Editing a minibinder against a bacterial acyltransferase domain protein

The target was a phospholipid/glycerol acyltransferase domain-containing protein from Pseudomonadota: MPTCGHRRGHAVPETDPLKARSAAAFRAFSLYLRWYFARNFRAVRITRAGMPADPAGRPLIICSNHPGWWDPAMFILLMSTLLPHRIGFGPMDAAALNRYGVLRKMGVFGIDPDTRKGAAAFLDSGLRILSDPRSVLFVTAEGAFTDPRSRPVRLRAGIAHLARRVPQAVILPLALEYPFWNERRPEALAHFGPPIQIAAGEATAGWSVAAWTAALEDSLTQAIDSLAAASITRNPALFQELLRGTAGVGGVYDLWRHGAALLRGERFDPSHGGAAHEAPIPEPPSHEGREPPSHEGRG

The starting design was a 76-residue minibinder: MSDDDLDDLFDFYGIFHGLFVDEEDLDDFIDFFLKDDDDGEYYRRRFRRAIDSGDEDELIEVFIELMRYLIRKYFR

The site was a largely helical surface. The target's Ala24, Ala28, Phe29, Leu31, Tyr32 and Trp35 formed a hydrophobic stretch, joined by Val102, Leu103 and Met106 and bordered by positively charged Arg27, Arg34, Arg39 and Lys105. The binder faced it with its first, second and fourth helices. All structures and binding outcomes here came from a model, and none was measured.

The first variant combined Ile15→Phe, Phe33→Leu and Asp52→Glu, and the predicted verdict was reduced binding. Ile15 had rested on the target's Val102 and Phe33 on its Leu31, while Asp52, in the third helix, had no lasting contact. The variant could not be placed reliably on the target, and no single edit could be blamed. The starting design stayed.

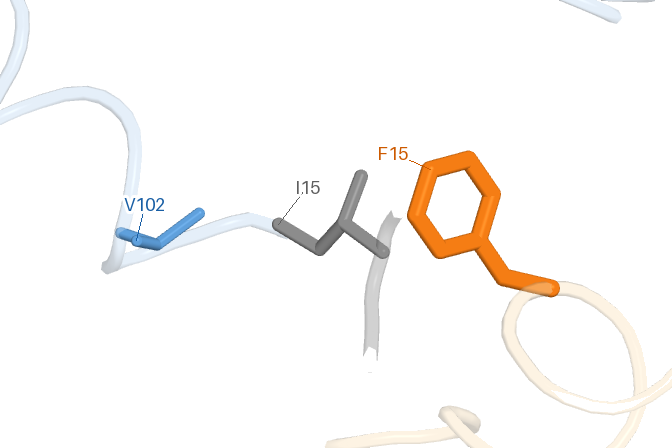
Ile15→Phe overlaid on the earlier pose near the target's Val102, with the old side chain gray, the new one orange and the target blue. In every panel, a dashed line is a polar contact in that particular model; a bond that most other predictions lack is treated as absent in the text.

With Phe75→Trp, the modelled interaction suffered. In the binder's final loop, Phe75 had lain against the target's Arg27, Leu31 and Ser80. Tryptophan kept Arg27 and Leu31 but traded Ser80 for Ser30, suggesting that the larger ring fitted this spot less well.

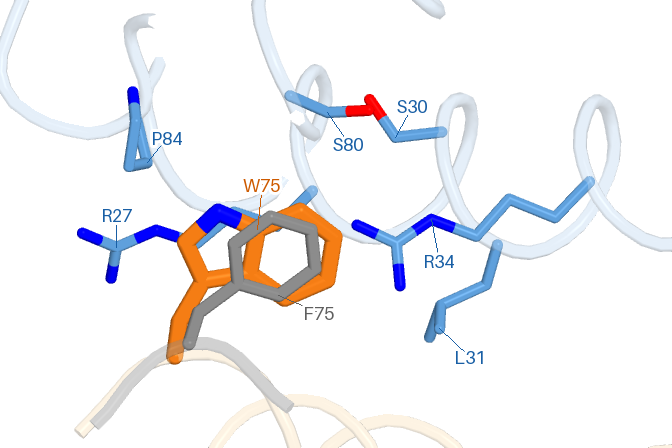
Phe75→Trp among the target's Arg27, Ser30, Leu31 and Ser80.

Per the model, Phe32→Lys probably impaired recognition of the target. This second-helix phenylalanine had nestled among the target's Arg34, Trp35, Ala38 and Thr246, and with lysine no dependable pose emerged. Removing an aromatic ring while putting a positive charge near an arginine was a plausible cause.

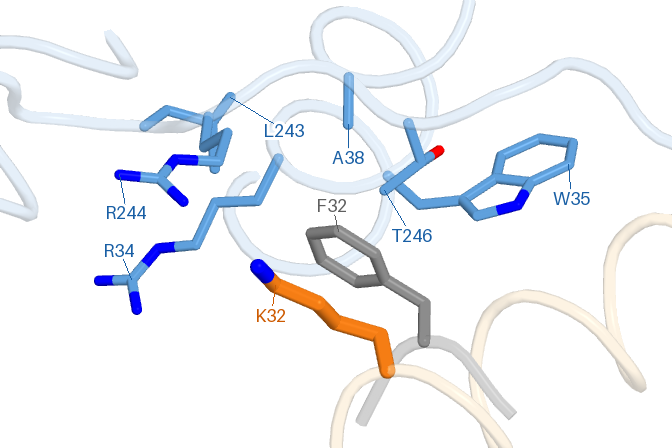
Phe32→Lys overlaid on the earlier pose, with the target's Arg34, Trp35, Ala38 and Thr246.

Computationally, the binder carrying Phe16→Asn bound less well than the best design so far. Phe16, in the first helix, had leaned on the target's Tyr32. Asparagine only grazed the target's Val102, and the binder shifted, bringing its Met67 against the target's Leu31. A small polar amide was probably a poor match for such oily surroundings.

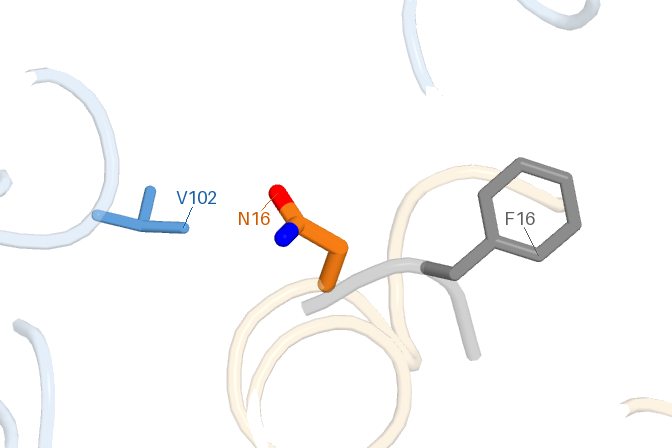
Phe16→Asn near the target's Val102, with the old binder overlaid on the new pose.

When Asp25→Tyr was applied, predicted binding stayed about flat. Asp25, in the second helix, had touched the target's Trp35 and formed a salt bridge with its Arg39. Tyrosine lay against both in a shifted pose, where the binder's Leu19 and Phe33 reached Trp35 and its Phe20 let go. The new packing may have offset the lost charge pair. The edit was not kept.

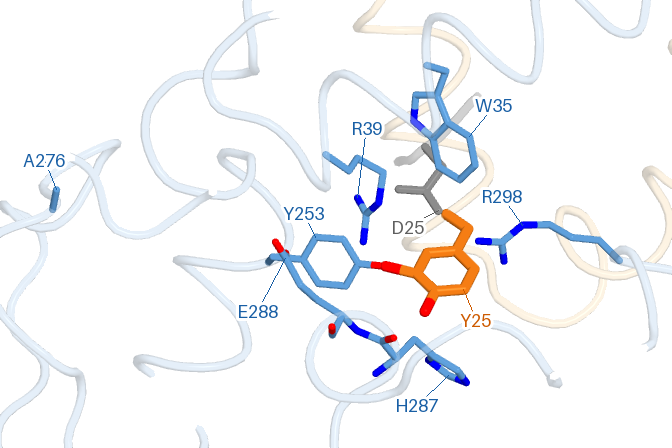
Asp25→Tyr beside the target's Trp35 and Arg39.

Following Ile60→Lys, the binder was predicted to hold the target more tightly. Neither side chain at this fourth-helix position made a persistent contact with the target, so the contacts did not explain the gain. This variant became the best design so far.

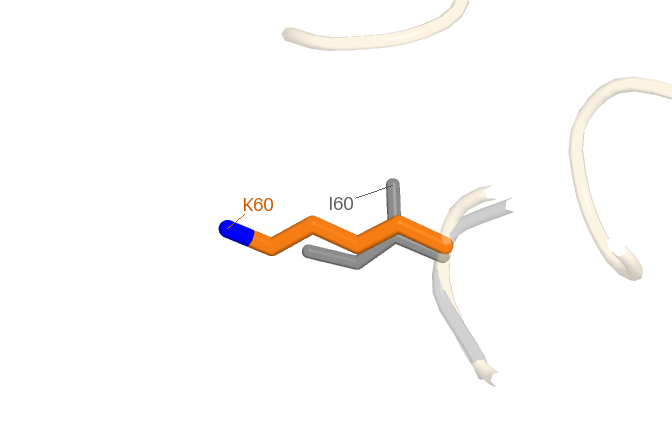
Ile60→Lys, with the old binder overlaid on the new pose and no target residue near enough to draw.

The computed verdict on Leu19→Tyr, Phe32→Asn and Phe33→Val together was greatly reduced binding. Leu19 had met the target's Tyr32, Phe32 the patch around its Trp35, and Phe33 its Leu31. The model found no convincing placement for the variant. Stripping neighboring rings from the second helix may have been costly, though the edits' effects could not be separated, and all were dropped.

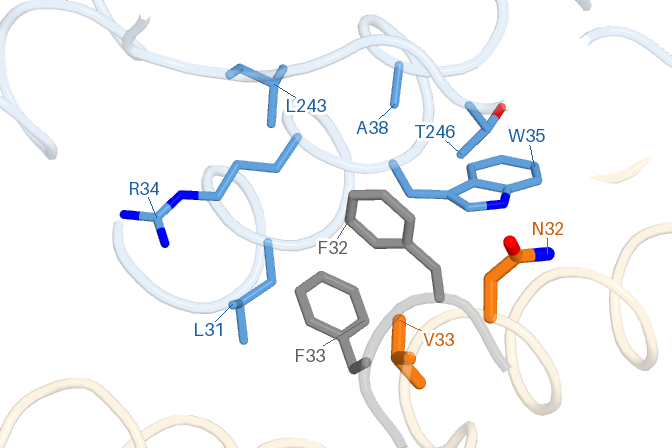
Phe32→Asn and Phe33→Val overlaid on the earlier pose, with the target's Leu31, Arg34, Trp35 and Ala38.

The predicted interaction between the target and the Phe16→Leu variant benefited. In the design carrying Lys60, Phe16 no longer held a steady contact. Leucine settled against the target's Phe29 and Tyr32, and the binder's own Phe29 gained the target's Leu31. Taken with the asparagine result, this suggested that position 16 needed a hydrophobic side chain, and that a compact, branched one fitted better than a ring. Leu16 was carried forward alongside Lys60.

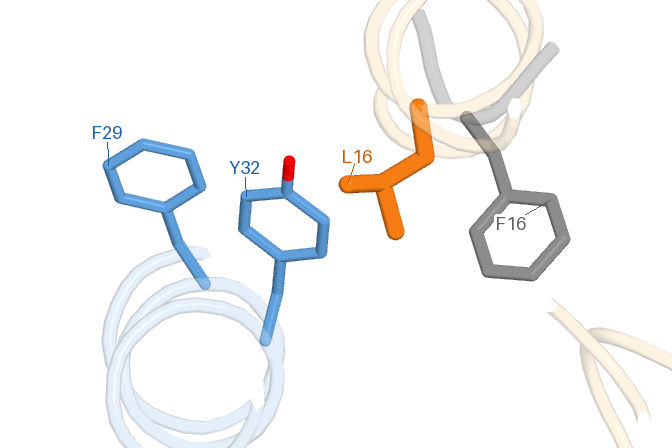
Phe16→Leu by the target's Phe29 and Tyr32, with the old binder overlaid on the new pose.

Per the model, the combination of Ile15→Phe, Asp27→Glu and Phe75→Tyr probably enhanced recognition, and by a wide margin. Where Ile15 had reached only the target's Val102, phenylalanine also covered its Phe29 and Leu103. Tyr75 preserved the packing against the target's Arg27, Leu31 and Ser80 and added a hydrogen bond to Ser30, the kind of bond a tyrosine hydroxyl allows. Binder position 27 had no stable contact before or after, while the binder's Asp11 gained packing against the target's Lys105.

Both new rings were plausible contributors, but neither was tested alone, and Ile15→Phe had also appeared in the unsuccessful first variant. All three edits joined the best design so far.

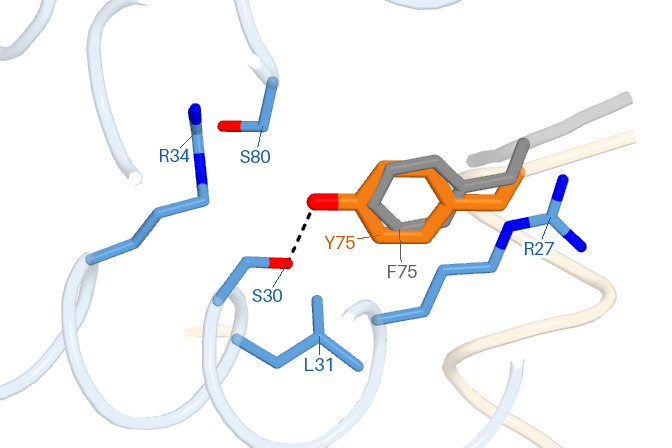
Phe75→Tyr among the target's Arg27, Ser30, Leu31 and Ser80.

Computationally, the binder carrying Asp5→Tyr, Asp25→Ile and Phe33→Met bound far less well than the best design so far. The new side chains still met the target's Ala24, Trp35 and Leu31, respectively, but the salt bridge from position 25 to Arg39 was gone. The pose moved, and the binder's Phe12 left the target's Ala25 and Val102 for Ala28. The lost charge pair may have contributed, though it was only part of the change.

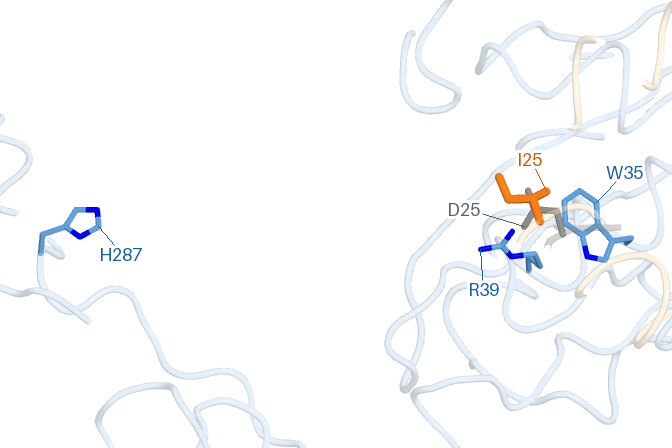
Asp25→Ile beside the target's Trp35 and Arg39.

When Asp11→Glu was applied to the first helix, modelled binding stayed roughly level. Despite a shift in pose, glutamate kept both the packing and the salt bridge with the target's Lys105. The flexible lysine could apparently accommodate an acid of either length. Asp11 was retained.

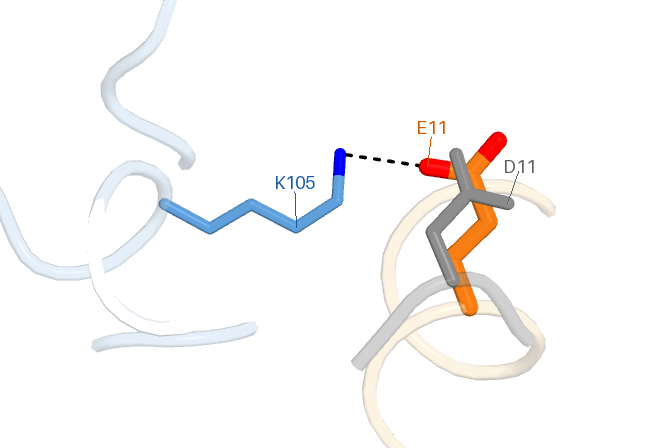
Asp11→Glu next to the target's Lys105.

Following Asp11→Ile, Phe12→Gln and Glu24→Leu, the binder was expected to bind much less tightly. Asp11 had paired with the target's Lys105, and Phe12 had sat among its Ala25, Phe29, Val102 and Met106. Glu24 had no regular partner on the target. No trustworthy pose was found, perhaps because the variant both removed a charge pair and put a polar group into a hydrophobic patch.

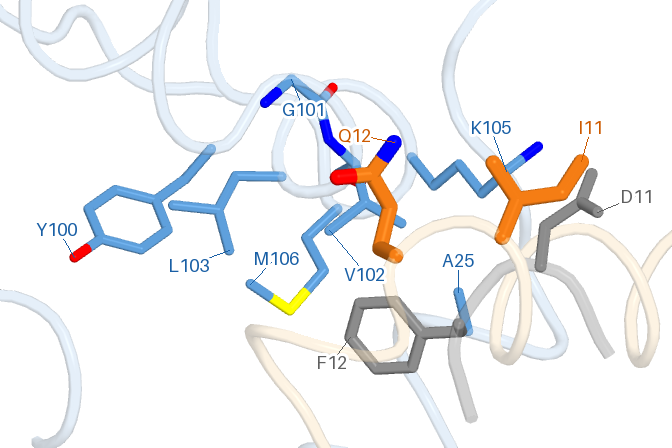
Phe12→Gln and Asp11→Ile overlaid on the earlier pose, with the target's Ala25, Val102, Lys105 and Met106.

For the binder's Phe29→Leu, the predicted verdict was sharply reduced binding. The second-helix ring had spanned the target's Leu31 and Trp35, whereas leucine reached only Trp35. The binder also shifted, so that its Phe12 lost the target's Ala25 and Val102. The same swap had helped at position 16, but here the reach of the ring seemed to matter.

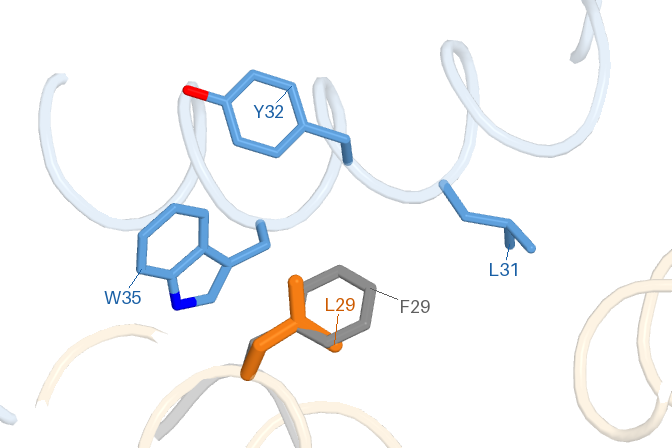
The binder's Phe29→Leu with the target's Leu31, Tyr32 and Trp35.

The computed interaction between the target and the Phe33→Asn variant suffered. Phe33 had pressed against the target's Leu31, which asparagine scarcely brushed. The binder's Leu70 picked up Leu31, but its Tyr75 lost the hydrogen bond to the target's Ser30. A short polar side chain was probably inadequate cover for the target's leucine.

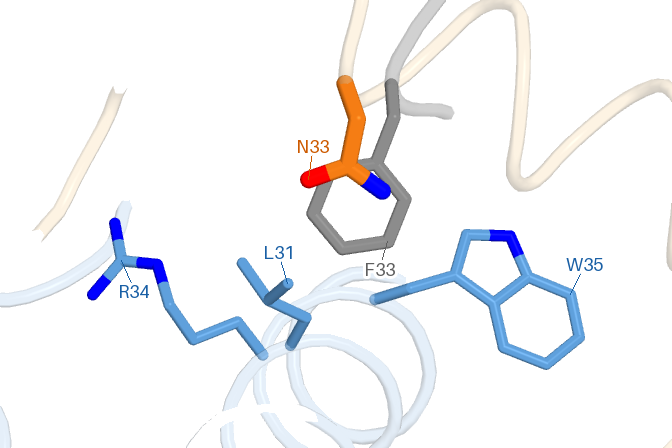
Phe33→Asn near the target's Leu31, Arg34 and Trp35.

Per the model, Asp25→Leu probably impaired recognition. Leucine stayed on the target's Trp35 but gave up Arg39, and the pose changed. Isoleucine had also lost Arg39, while tyrosine, tolerated in the starting design, had lain against it. Position 25 therefore seemed to need some hold on that arginine, through either a charge or a ring.

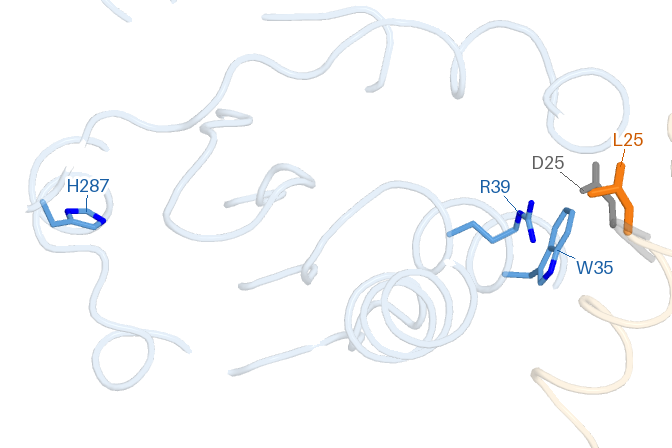
Asp25→Leu beside the target's Trp35 and Arg39.

Computationally, the binder carrying Leu19→Ala bound much more weakly than the best design so far. At the end of the first helix, Leu19 had covered the target's Phe29 and Tyr32 and made a backbone hydrogen bond to Tyr32. Alanine kept only the packing with Tyr32, and the binder's Phe12 and Leu16 lost partners as the pose moved. The leucine's bulk may have helped seat the whole helix.

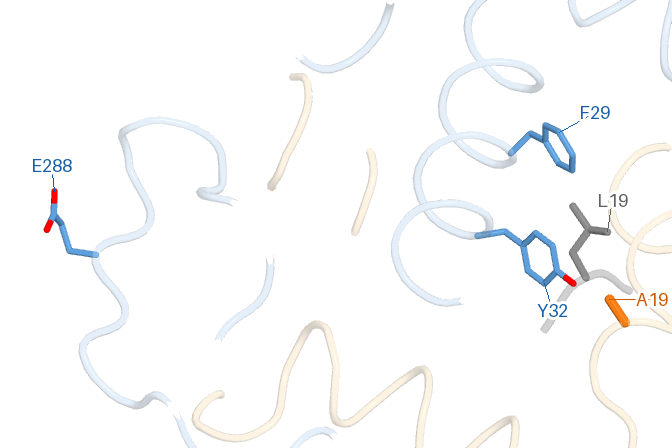
Leu19→Ala by the target's Phe29 and Tyr32.

When Gly40→Ala was applied, predicted binding stayed essentially flat. The pose shifted, but this third-helix position had no consistent contact with the target in either form. Alanine generally suits a helix better than glycine does, yet no advantage showed here, and Gly40 remained.

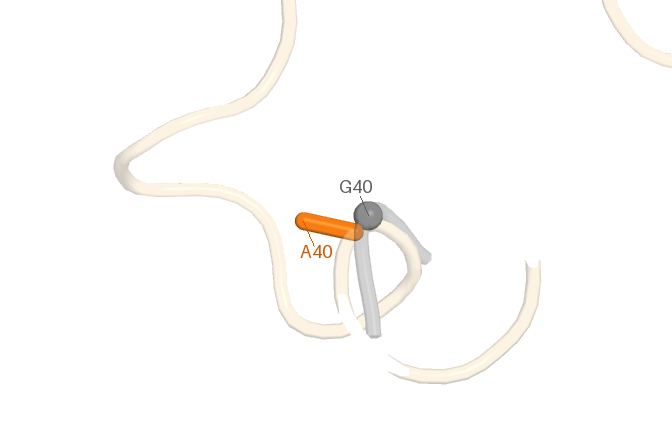
Gly40→Ala, with the old binder overlaid on the new pose and no target residue near enough to draw.

The best design overall carried Ile15→Phe, Phe16→Leu, Asp27→Glu, Ile60→Lys and Phe75→Tyr, and was predicted to bind far better than the start, with a confidently modelled interface.

Its sequence was: MSDDDLDDLFDFYGFLHGLFVDEEDLEDFIDFFLKDDDDGEYYRRRFRRAIDSGDEDELKEVFIELMRYLIRKYYR

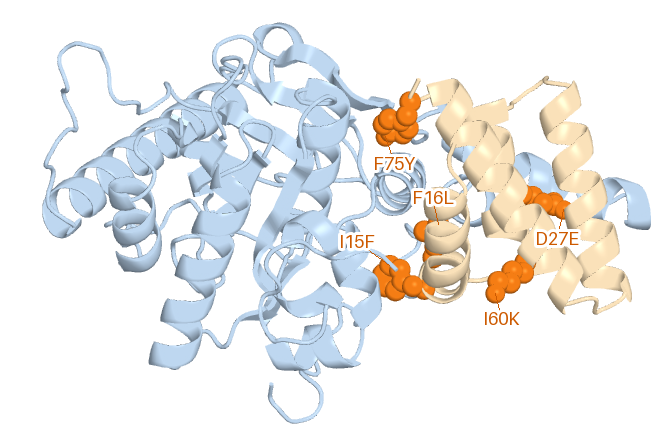
The final complex, with the target pale blue, the binder pale orange and the side chains that differ from the start as orange spheres.

For this target, the predictions favored a broad hydrophobic face with side chains sized to each spot. On the binder's first helix, that meant rings at 12 and 15 against the target's Phe29 and Val102, and leucines at 16 and 19 against its Phe29 and Tyr32. On the second, it meant phenylalanines at 29, 32 and 33 around the target's Leu31 and Trp35. At binder position 75, the favored design had a tyrosine, which kept the ring's packing and hydrogen-bonded to the target's Ser30.

Around that face, the favored design placed acids opposite the target's positive charges, with Asp8 and Asp11 at Lys105, and Asp25 and Asp28 at Arg39. Glutamate at 11 and tyrosine at 25 were tolerated, and lysine was preferred at 60 without any steady target contact. The predictions argued against polar or charged replacements at binder positions 16, 32 and 33, smaller side chains at 19 and 29, an aliphatic residue at 25, and a ring as large as tryptophan at 75.